The target is a zinc protease from the Bacillaceae, possibly a single domain of the full protein. The site centers on strands carrying the aromatic residues Phe77, Tyr79, His80 and Tyr92, along with His29, Cys31 and Ile194. Helices contribute Asn51, Met131, Ser134 and Glu153, and loops add Val39 and Phe83.

Target sequence: MSRKQERNQEKPVFHSNRVSRKKETEQAHLCLGYEGLPVGHKDMYSLILLNNILGGSMSSRLFQDVREQRGLAYSVFSYHSSFQDTGMVTIYGGTGAKQLDVLFETIQETLATLKRDGITEKELKNSKEQMKGSLMLSLESTNSRMSRNGKNELLLGRHRSLDEIVEQIDKVSEAGVNEMANSIFSDQFSVSLISPDGVLPKNLA

The binder is a nanobody, numbered sequentially along its chain rather than by an antibody scheme.

Starting sequence: QVQLVESGGGLVQVGGSLRLSCVVSGSSFNLNVMGWYRQAPGKRREMVADIPVDIFTRYAGSVKGRFTISRDNAKKTSYLQMNNVKPEDTGVYYCRLYQGLYYWGQGTQVTVSS

The two are predicted to dock like this:
């Protein structure tokens, strides 16, 4: 088999590229992409909780370190995208163009601290409660009991799936989340930028 | 209950255009990320596009330049404009919302015929 066939027919490949686009805006828009997990991965709930603690809520580390304490960003968050063979964890930050380097450095400091010190027991507990609460609210947002009755066969399957999800969330340990953080947040990441001058952050390792 | 309802799927001729819509209900509309994914028969589910903020869009290489994702926060809607469609664009298209959890629509079929 030729090398061309291998590149075209192998599993999806994470690209750690650097892309920028110059655009006449007042803000710099930065996305960092790290390789994540495929759909159905056994450690997916560790990643979900990690993402929630990192950048999925107003109490997350990115929100606190970047927006709340330093005022560096109009918006900052993280999220995961899963595919059959791989995934991606994205960190987004929007900042004034002159603060792009400091934004990037602050994000990297937050990741480094997370990897070095790990999460706290309180963070894990709060994250689990937030995730389970969000699941319960989504099930109760239906306005009519009669509407739910018409969907009860799906709800029985959905209810069983919900119980399994809650159980999987409850099983996640601090060690599991910490191992996930060290695995995901490596030196292999992509950068996408839209900014007035298109100049990437200086300290891209 | 957060619900995502896709619409706009159907039969389209090669080289044609189709616009998919995804309406979100049951959520506070401080949305983080909306996206579109697709799954062809026997194939893996793939990201097609996402839009973490109004101005920042990302596309799979196979659709870049042909598809455009957009969002209308007032209507709680995400759009996928599909232009110059190809047979390989055939599949079930799913809308996704990330808001602390990942929410999926039920999917809408797009079939590209020659």
């Amino acid at each position: 088999m030729s090398r061309k066939q291998e590149r075209n027919q192998e599993k999806p490949v994470f690209h750690s590229n650097r892309v920028s686009r110059k655009k006449e805006t007042e803000q710099a828009h930065l996305c960092l992409g790290y390789e994540g997990l495929p759909v159905g991965h056994k450690d997916m709930y560790s990643l979900i909780l990690l993402n929630n603690i990192l950048g999925g809520s107003m109490s997350s580390r990115l929100f606190q370190d970047v927006r709340e304490q330093r005022g560096l960003a109009y918006s900052v968050f993280s999220y995961h995208s899963s595919f059959q063979d791989t995934g991606m964890v994205t960190i987004y930050g929007g900042t004034g163009a002159k603060q792009l380097d400091v934004l990037f450095e602050t994000i990297q400091e937050t990741l480094a601290t997370l990897k070095r010190d790990g999460i706290t027991e309180k963070e894990l507990k709060n994250s689990k409660e937030q995730m389970k609460g969000s699941l319960m609210l989504s099930l109760e947002s239906t306005n009519s009991r009669m509407s739910r009755n018409g969907k009860n066969e799906l709800l029985l399957g959905r209810h069983r799936s919900l119980d399994e999800i809650v159980e999987q969330i409850d099983k996640v340990s601090e060690a599991g989340v910490n191992e996930m953080a060290n695995s995901i947040f490596s030196d292999q990441f992509s950068v996408s930028l839209i900014s007035p001058d298109g100049v990437l952050p200086k300290n891209l390792a | 209950q957060v619900q995502l309802v896709e619409s706009g799927g159907g039969l389209v001729q090669v080289g044609g255009s189709l616009r998919l819509s995804c309406v979100v209900s049951g959520s506070s509309f401080n949305l983080n990320v909306m996206g579109w994914y697709r799954q062809a028969p026997g194939k893996r589910r793939e990201m097609v596009a996402d839009i973490p903020v109004d101005i920042f869009t990302r596309y799979a290489g196979s659709v870049k330049g042909r598809f455009t994702i957009s969002r209308d926060n007032a209507k709680k809607t995400s759009y996928l404009q599909m232009n110059n469609v190809k047979p390989e664009d055939t599949g079930v298209y799913y809308c996704r919302l990330y808001q602390g959890l990942y929410y999926w629509g039920q999917g809408t079929q797009v079939t590209v015929s020659s």

Every structure and outcome here reflects how a prediction model sees the interface, and none is a laboratory measurement. Each variant is built on and compared with the baseline, meaning the best design so far.

We begin in the binder's CDR2, with valine 53 to asparagine. The variant ranks worse. Both side chains lie against the target's Tyr92, so the contact survives but changes character. A polar amide is probably a poorer partner for that aromatic ring than a branched hydrocarbon. Valine stays.

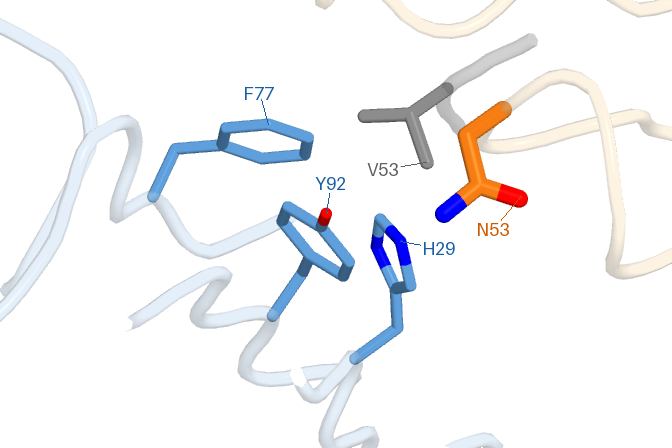
Valine 53 to asparagine, with the old side chain in gray, the new in orange, and the target's His29, Phe77 and Tyr92 in blue. Dashes in these pictures mark polar contacts in a single prediction; the description keeps to bonds found in a majority of the models.

In CDR1, asparagine 32 to lysine is predicted to improve binding. The asparagine only grazes the target's Phe77, whereas the lysine rests against it, plausibly because its long chain reaches the ring more easily. In the binder's framework, Arg44 and Arg45 gain hydrogen bonds to the target backbone at Val39 and Leu154, although the binder's Pro52 loses contact with the target's Tyr79. Lys32 enters the baseline.

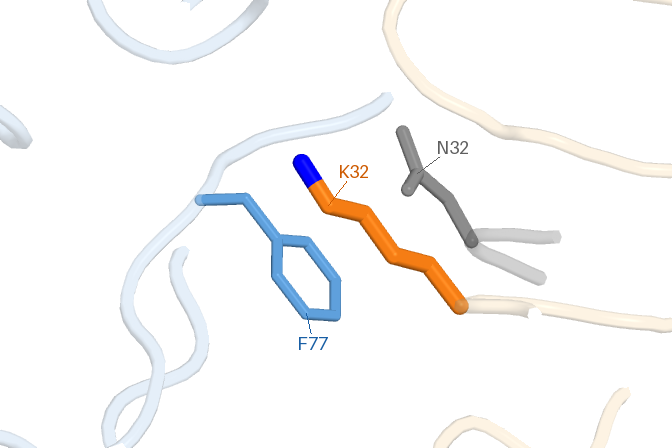
Asparagine 32 to lysine, shown with the target's Phe77.

Nearby in CDR1, asparagine 30 to glutamate is predicted to be neutral. Neither residue holds a steady contact with the target, so the new charge has no evident partner. Some framework contacts with the target's Leu154 and Phe83 disappear without apparent cost, and the baseline is unchanged.

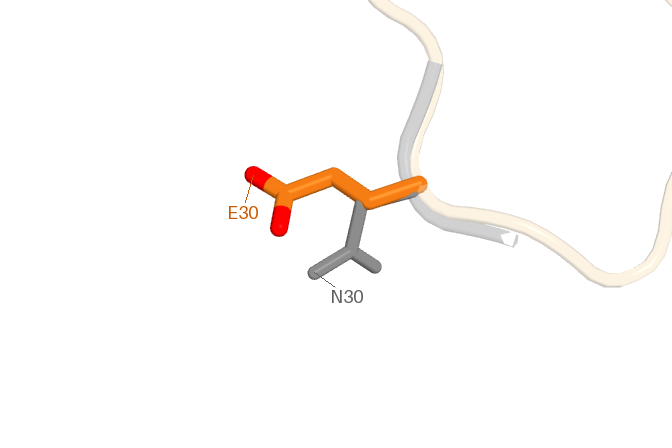
Asparagine 30 to glutamate, with no target residue close enough to draw.

Now take two CDR3 swaps together, arginine 96 to tyrosine and tyrosine 98 to serine. The pair ranks worse. The binder's Arg96 hydrogen-bonds to the backbone of the target's His80, while its replacement merely brushes Ser81. The binder's Tyr98 lies along target residues 77 to 79 and hydrogen-bonds to Asn51 and the Ser78 backbone; serine retains only a faint contact with Tyr79. Both positions lose interactions, so this variant cannot tell us which is responsible.

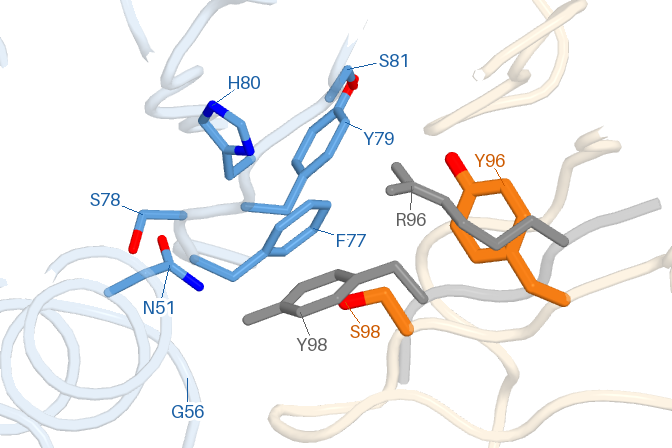
Arginine 96 to tyrosine and tyrosine 98 to serine, shown with the target's Asn51 and the stretch from Phe77 to Ser81.

Combining phenylalanine 56 to aspartate in CDR2 with tyrosine 98 to aspartate in CDR3 is predicted to be strongly deleterious. The binder can no longer be placed with confidence, so there are no new contacts to read. In the baseline, its Phe56 covers the target's Cys31, Ser192 and Ile194, a largely nonpolar patch where a carboxylate would be costly to bury. That is a plausible cause, but the second aspartate may matter too.

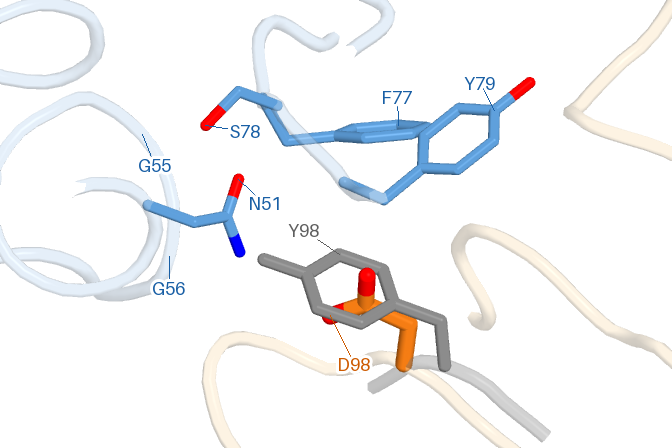
Tyrosine 98 to aspartate, shown with the target's Asn51, Phe77, Ser78 and Tyr79.

Another variant pairs arginine 58 to asparagine in CDR2 with tyrosine 98 to serine. This one ranks better. The binder's Arg58 gives up hydrogen bonds to the target's Tyr79 and Thr90, Tyr98 gives up its broad contacts, and both replacements only skim Tyr79. Elsewhere, the binder's Pro52 regains Tyr79, its Ala60 meets Phe83, and its Arg44 meets Gly40. Smaller side chains may let the rest of the nanobody settle more comfortably. Both swaps are carried forward.

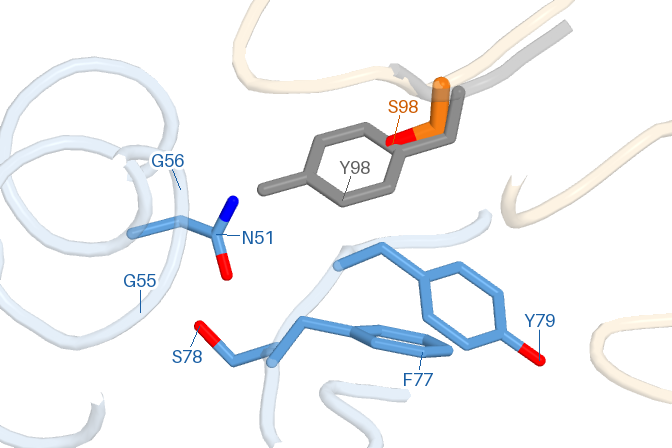
Tyrosine 98 to serine, shown with the target's Asn51, Phe77, Ser78 and Tyr79.

With proline 52 to methionine in CDR2 and glycine 100 to leucine in CDR3, the design ranks far worse. The proline sits against the target's Phe77 and Tyr79; methionine keeps Phe77 and reaches Cys31, Thr90 and Tyr92, but leaves Tyr79. Leucine meets the target's Asn52, Gln130, Met131 and Ser134, in place of the glycine's backbone hydrogen bond to the target's Gly56. The pose shifts, and the binder's Val33 loses Phe77. The added bulk may displace the binder, though neither swap can be singled out.

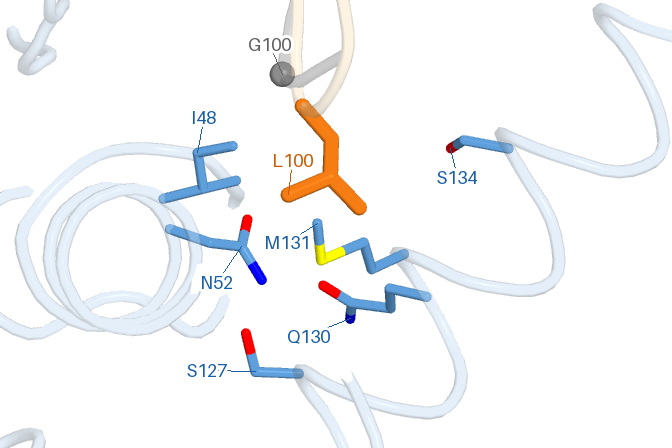
Glycine 100 to leucine, with the old binder laid onto the new pose, near the target's Asn52, Gln130, Met131 and Ser134.

Reversing an earlier swap, serine 98 to tyrosine, is predicted to impair binding severely. The ring recovers its contacts with the target's Ser78 and Tyr79 and its hydrogen bond to Asn51. However, the binder's Gly100 loses its bond to the target's Gly56, and the binder's Tyr102 loses the target's Ile48. The large side chain seems to gain contacts at its neighbors' expense. This isolates position 98: with Asn58 present, serine is much preferred, and it stays.

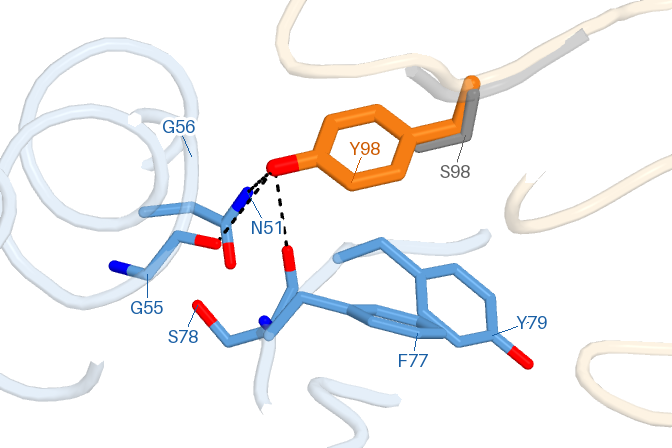
Serine 98 to tyrosine, shown with the target's Asn51, Gly55, Ser78 and Tyr79.

Back in CDR2, isoleucine 55 to leucine ranks far worse. Both isomers contact the target's His29 and Ile194, and the one loss is distant, between the binder's Tyr102 and the target's Ile48. The contacts do not explain so large a drop. Isoleucine branches closer to the backbone, which might help shape the loop, but that is conjecture.

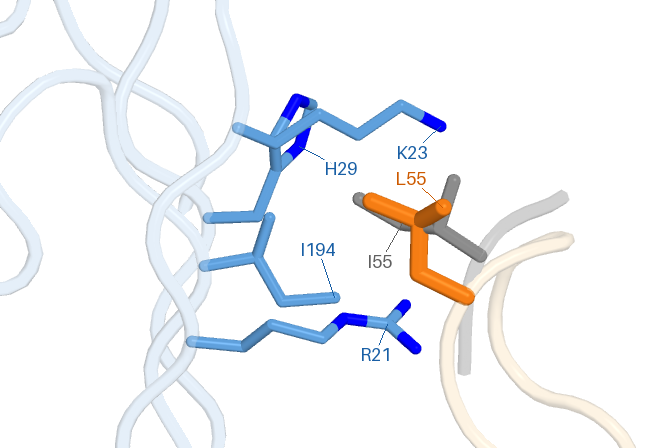
Isoleucine 55 to leucine, shown with the target's Arg21, Lys23, His29 and Ile194.

Proline 52 to tyrosine, together with leucine 101 to glycine in CDR3, is predicted to be highly deleterious. No reliable binding arrangement emerges. Tyrosine may be too large for the proline's place beside the target's Phe77 and Tyr79, while glycine removes the side chain that leans on the target's helix at Gln130 and Ser134. Either change, or both, could account for the result.

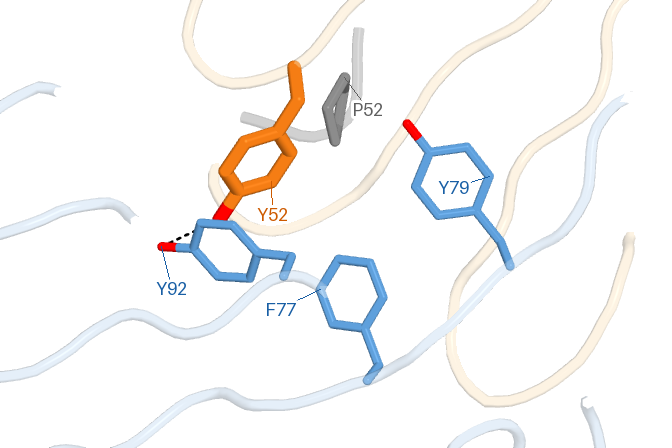
Proline 52 to tyrosine, shown with the target's Phe77, Tyr79 and Tyr92.

Consider lysine 32 to tyrosine with glycine 100 to asparagine. The variant ranks far below the baseline, and the pose moves. Unlike lysine, the tyrosine holds no steady contact with the target's Phe77, so offering one ring to another does not guarantee stacking. The asparagine keeps the backbone bond to the target's Gly56, adds one to the target's Asn52, and touches Ser57. Losing Phe77 may outweigh those gains, or the loop may need glycine's flexibility.

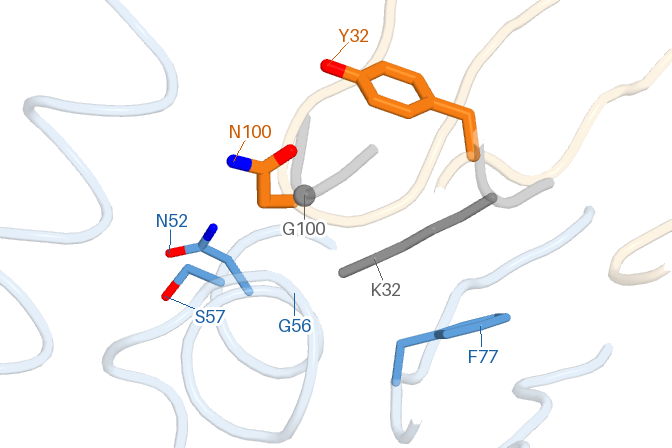
Lysine 32 to tyrosine and glycine 100 to asparagine, shown with the target's Asn52, Gly56, Ser57 and Phe77.

When isoleucine 55 to leucine is joined by tyrosine 102 to leucine in CDR3, predicted binding is greatly impaired. Leu55 keeps the target's His29 and Ile194 and adds Lys23. The binder's Tyr102 nestles against the target's Ile48 and His80 and hydrogen-bonds to Asn51 and His80, whereas leucine, with no ring or hydroxyl, only grazes His80 and Ser134. That looks costly, but Leu55 already fares very poorly alone, so the share due to position 102 is unknown.

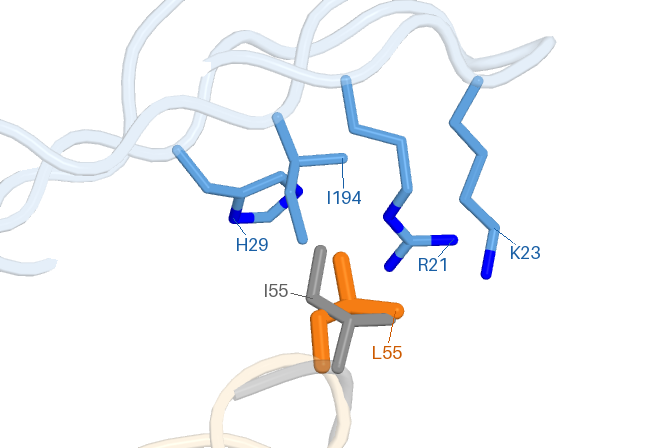
Isoleucine 55 to leucine, shown beside the target's Lys23, His29 and Ile194.

A single swap, proline 52 to isoleucine, is predicted to be beneficial. Isoleucine keeps the target's Phe77 and Tyr79 and also reaches Tyr92, suggesting that a compact, branched side chain fits this aromatic cluster well. The pose shifts, bringing the binder's Phe56 onto the target's Leu30 and its Glu46 onto Phe83. The gain comes despite lost hydrogen bonds to the target's Ser81 and Gly56, and despite the binder's Arg44 approaching the like-charged Arg158 of the target. Ile52 joins the baseline.

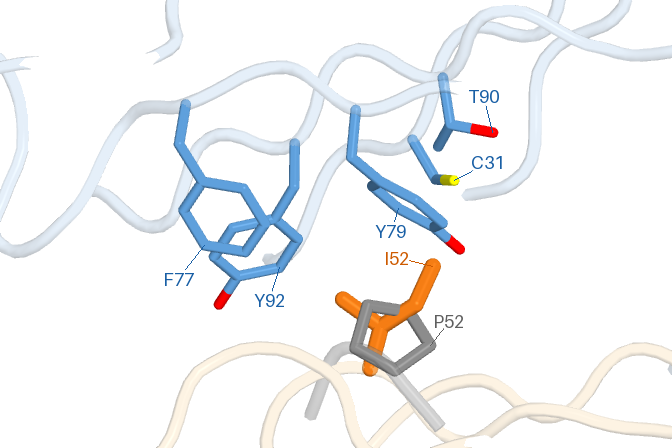
Proline 52 to isoleucine, shown with the target's Cys31, Phe77, Tyr79, Thr90 and Tyr92.

In CDR1, phenylalanine 29 to glycine ranks about the same. Neither residue steadily touches the target. The pose moves, and the binder's Arg96 loses a salt bridge to the target's Glu153, while the like-charge encounter with the target's Arg158 also disappears. These changes may offset each other. The baseline keeps phenylalanine.

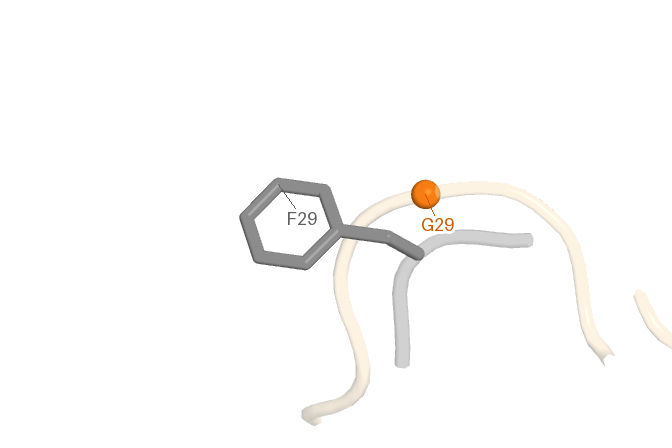
Phenylalanine 29 to glycine, with no target residue near enough to draw.

Arginine 96 to glutamine, on its own, ranks worse. The arginine bonds to the target's His80 backbone and pairs with Glu153, but the shorter, uncharged glutamine finds no steady partner, and the pose shifts. Reach and positive charge both appear useful here. This also makes the loss of Arg96 a likely contributor to the earlier setback with tyrosine at this position.

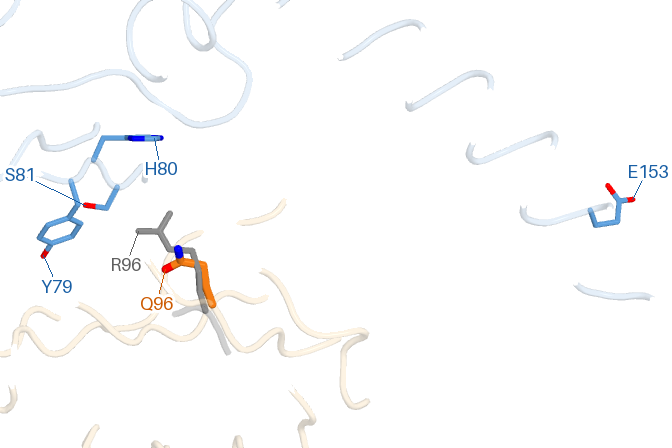
Arginine 96 to glutamine, shown with the target's Tyr79, His80, Ser81 and Glu153.

Two CDR2 swaps, aspartate 50 to asparagine and valine 53 to arginine, are together predicted to impair binding. The aspartate lies against the target's Tyr79 and hydrogen-bonds to it, while asparagine only brushes Tyr79 and Ser81. Arginine keeps the target's Tyr92 and bonds to Ser75, but loses the valine's contact with Phe77. The result fits a preference for nonpolar chemistry at position 53, although the lost bond at position 50 could equally explain it.

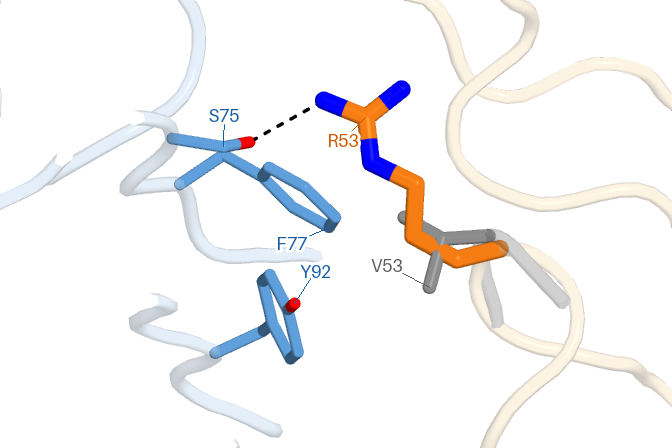
Valine 53 to arginine, shown with the target's Ser75, Phe77 and Tyr92.

The best design overall carries asparagine 32 to lysine, proline 52 to isoleucine, arginine 58 to asparagine and tyrosine 98 to serine. It ranks far better than the starting nanobody, and its interface is predicted with confidence.

Final sequence: QVQLVESGGGLVQVGGSLRLSCVVSGSSFNLKVMGWYRQAPGKRREMVADIIVDIFTNYAGSVKGRFTISRDNAKKTSYLQMNNVKPEDTGVYYCRLSQGLYYWGQGTQVTVSS

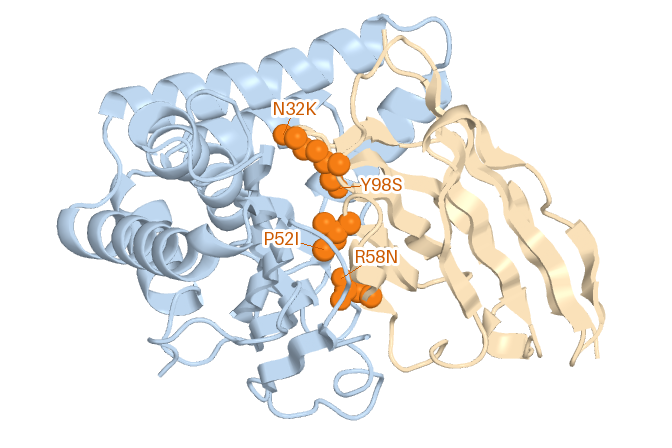
The whole final complex, with the target in pale blue, the binder in pale orange, and side chains that differ from the start as orange spheres.

What does this target want from a binder? The predictions favor close, mostly nonpolar cover for its Phe77, Tyr79 and Tyr92, supplied by the binder's Val33, Ile52 and Val53, with Lys32 alongside. The target's patch around His29, Cys31 and Ile194 is served by the binder's Ile55, for which even leucine is a poor substitute, and Phe56. Framework residues 44 to 47 extend the interface toward the target's Val39 and Phe83.

Among polar contacts, the predictions favor a long, positive side chain at binder position 96, reaching the target's His80 backbone and Glu153. They also favor a small serine at 98, at least alongside Asn58. The binder's Asp50, Gly100, Leu101 and Tyr102 seem worth keeping, though, like Phe56, they are changed only in pairs. Its positions 29 and 30 appear tolerant.

The changes to avoid, on these predictions, are polar replacements at binder position 53, removal of the arginine at 96 and a return to tyrosine at 98, with caution about bulkier residues at 52 and 100. Above all, a swap that gains contacts of its own can still rank worse, so each must be judged across the whole interface.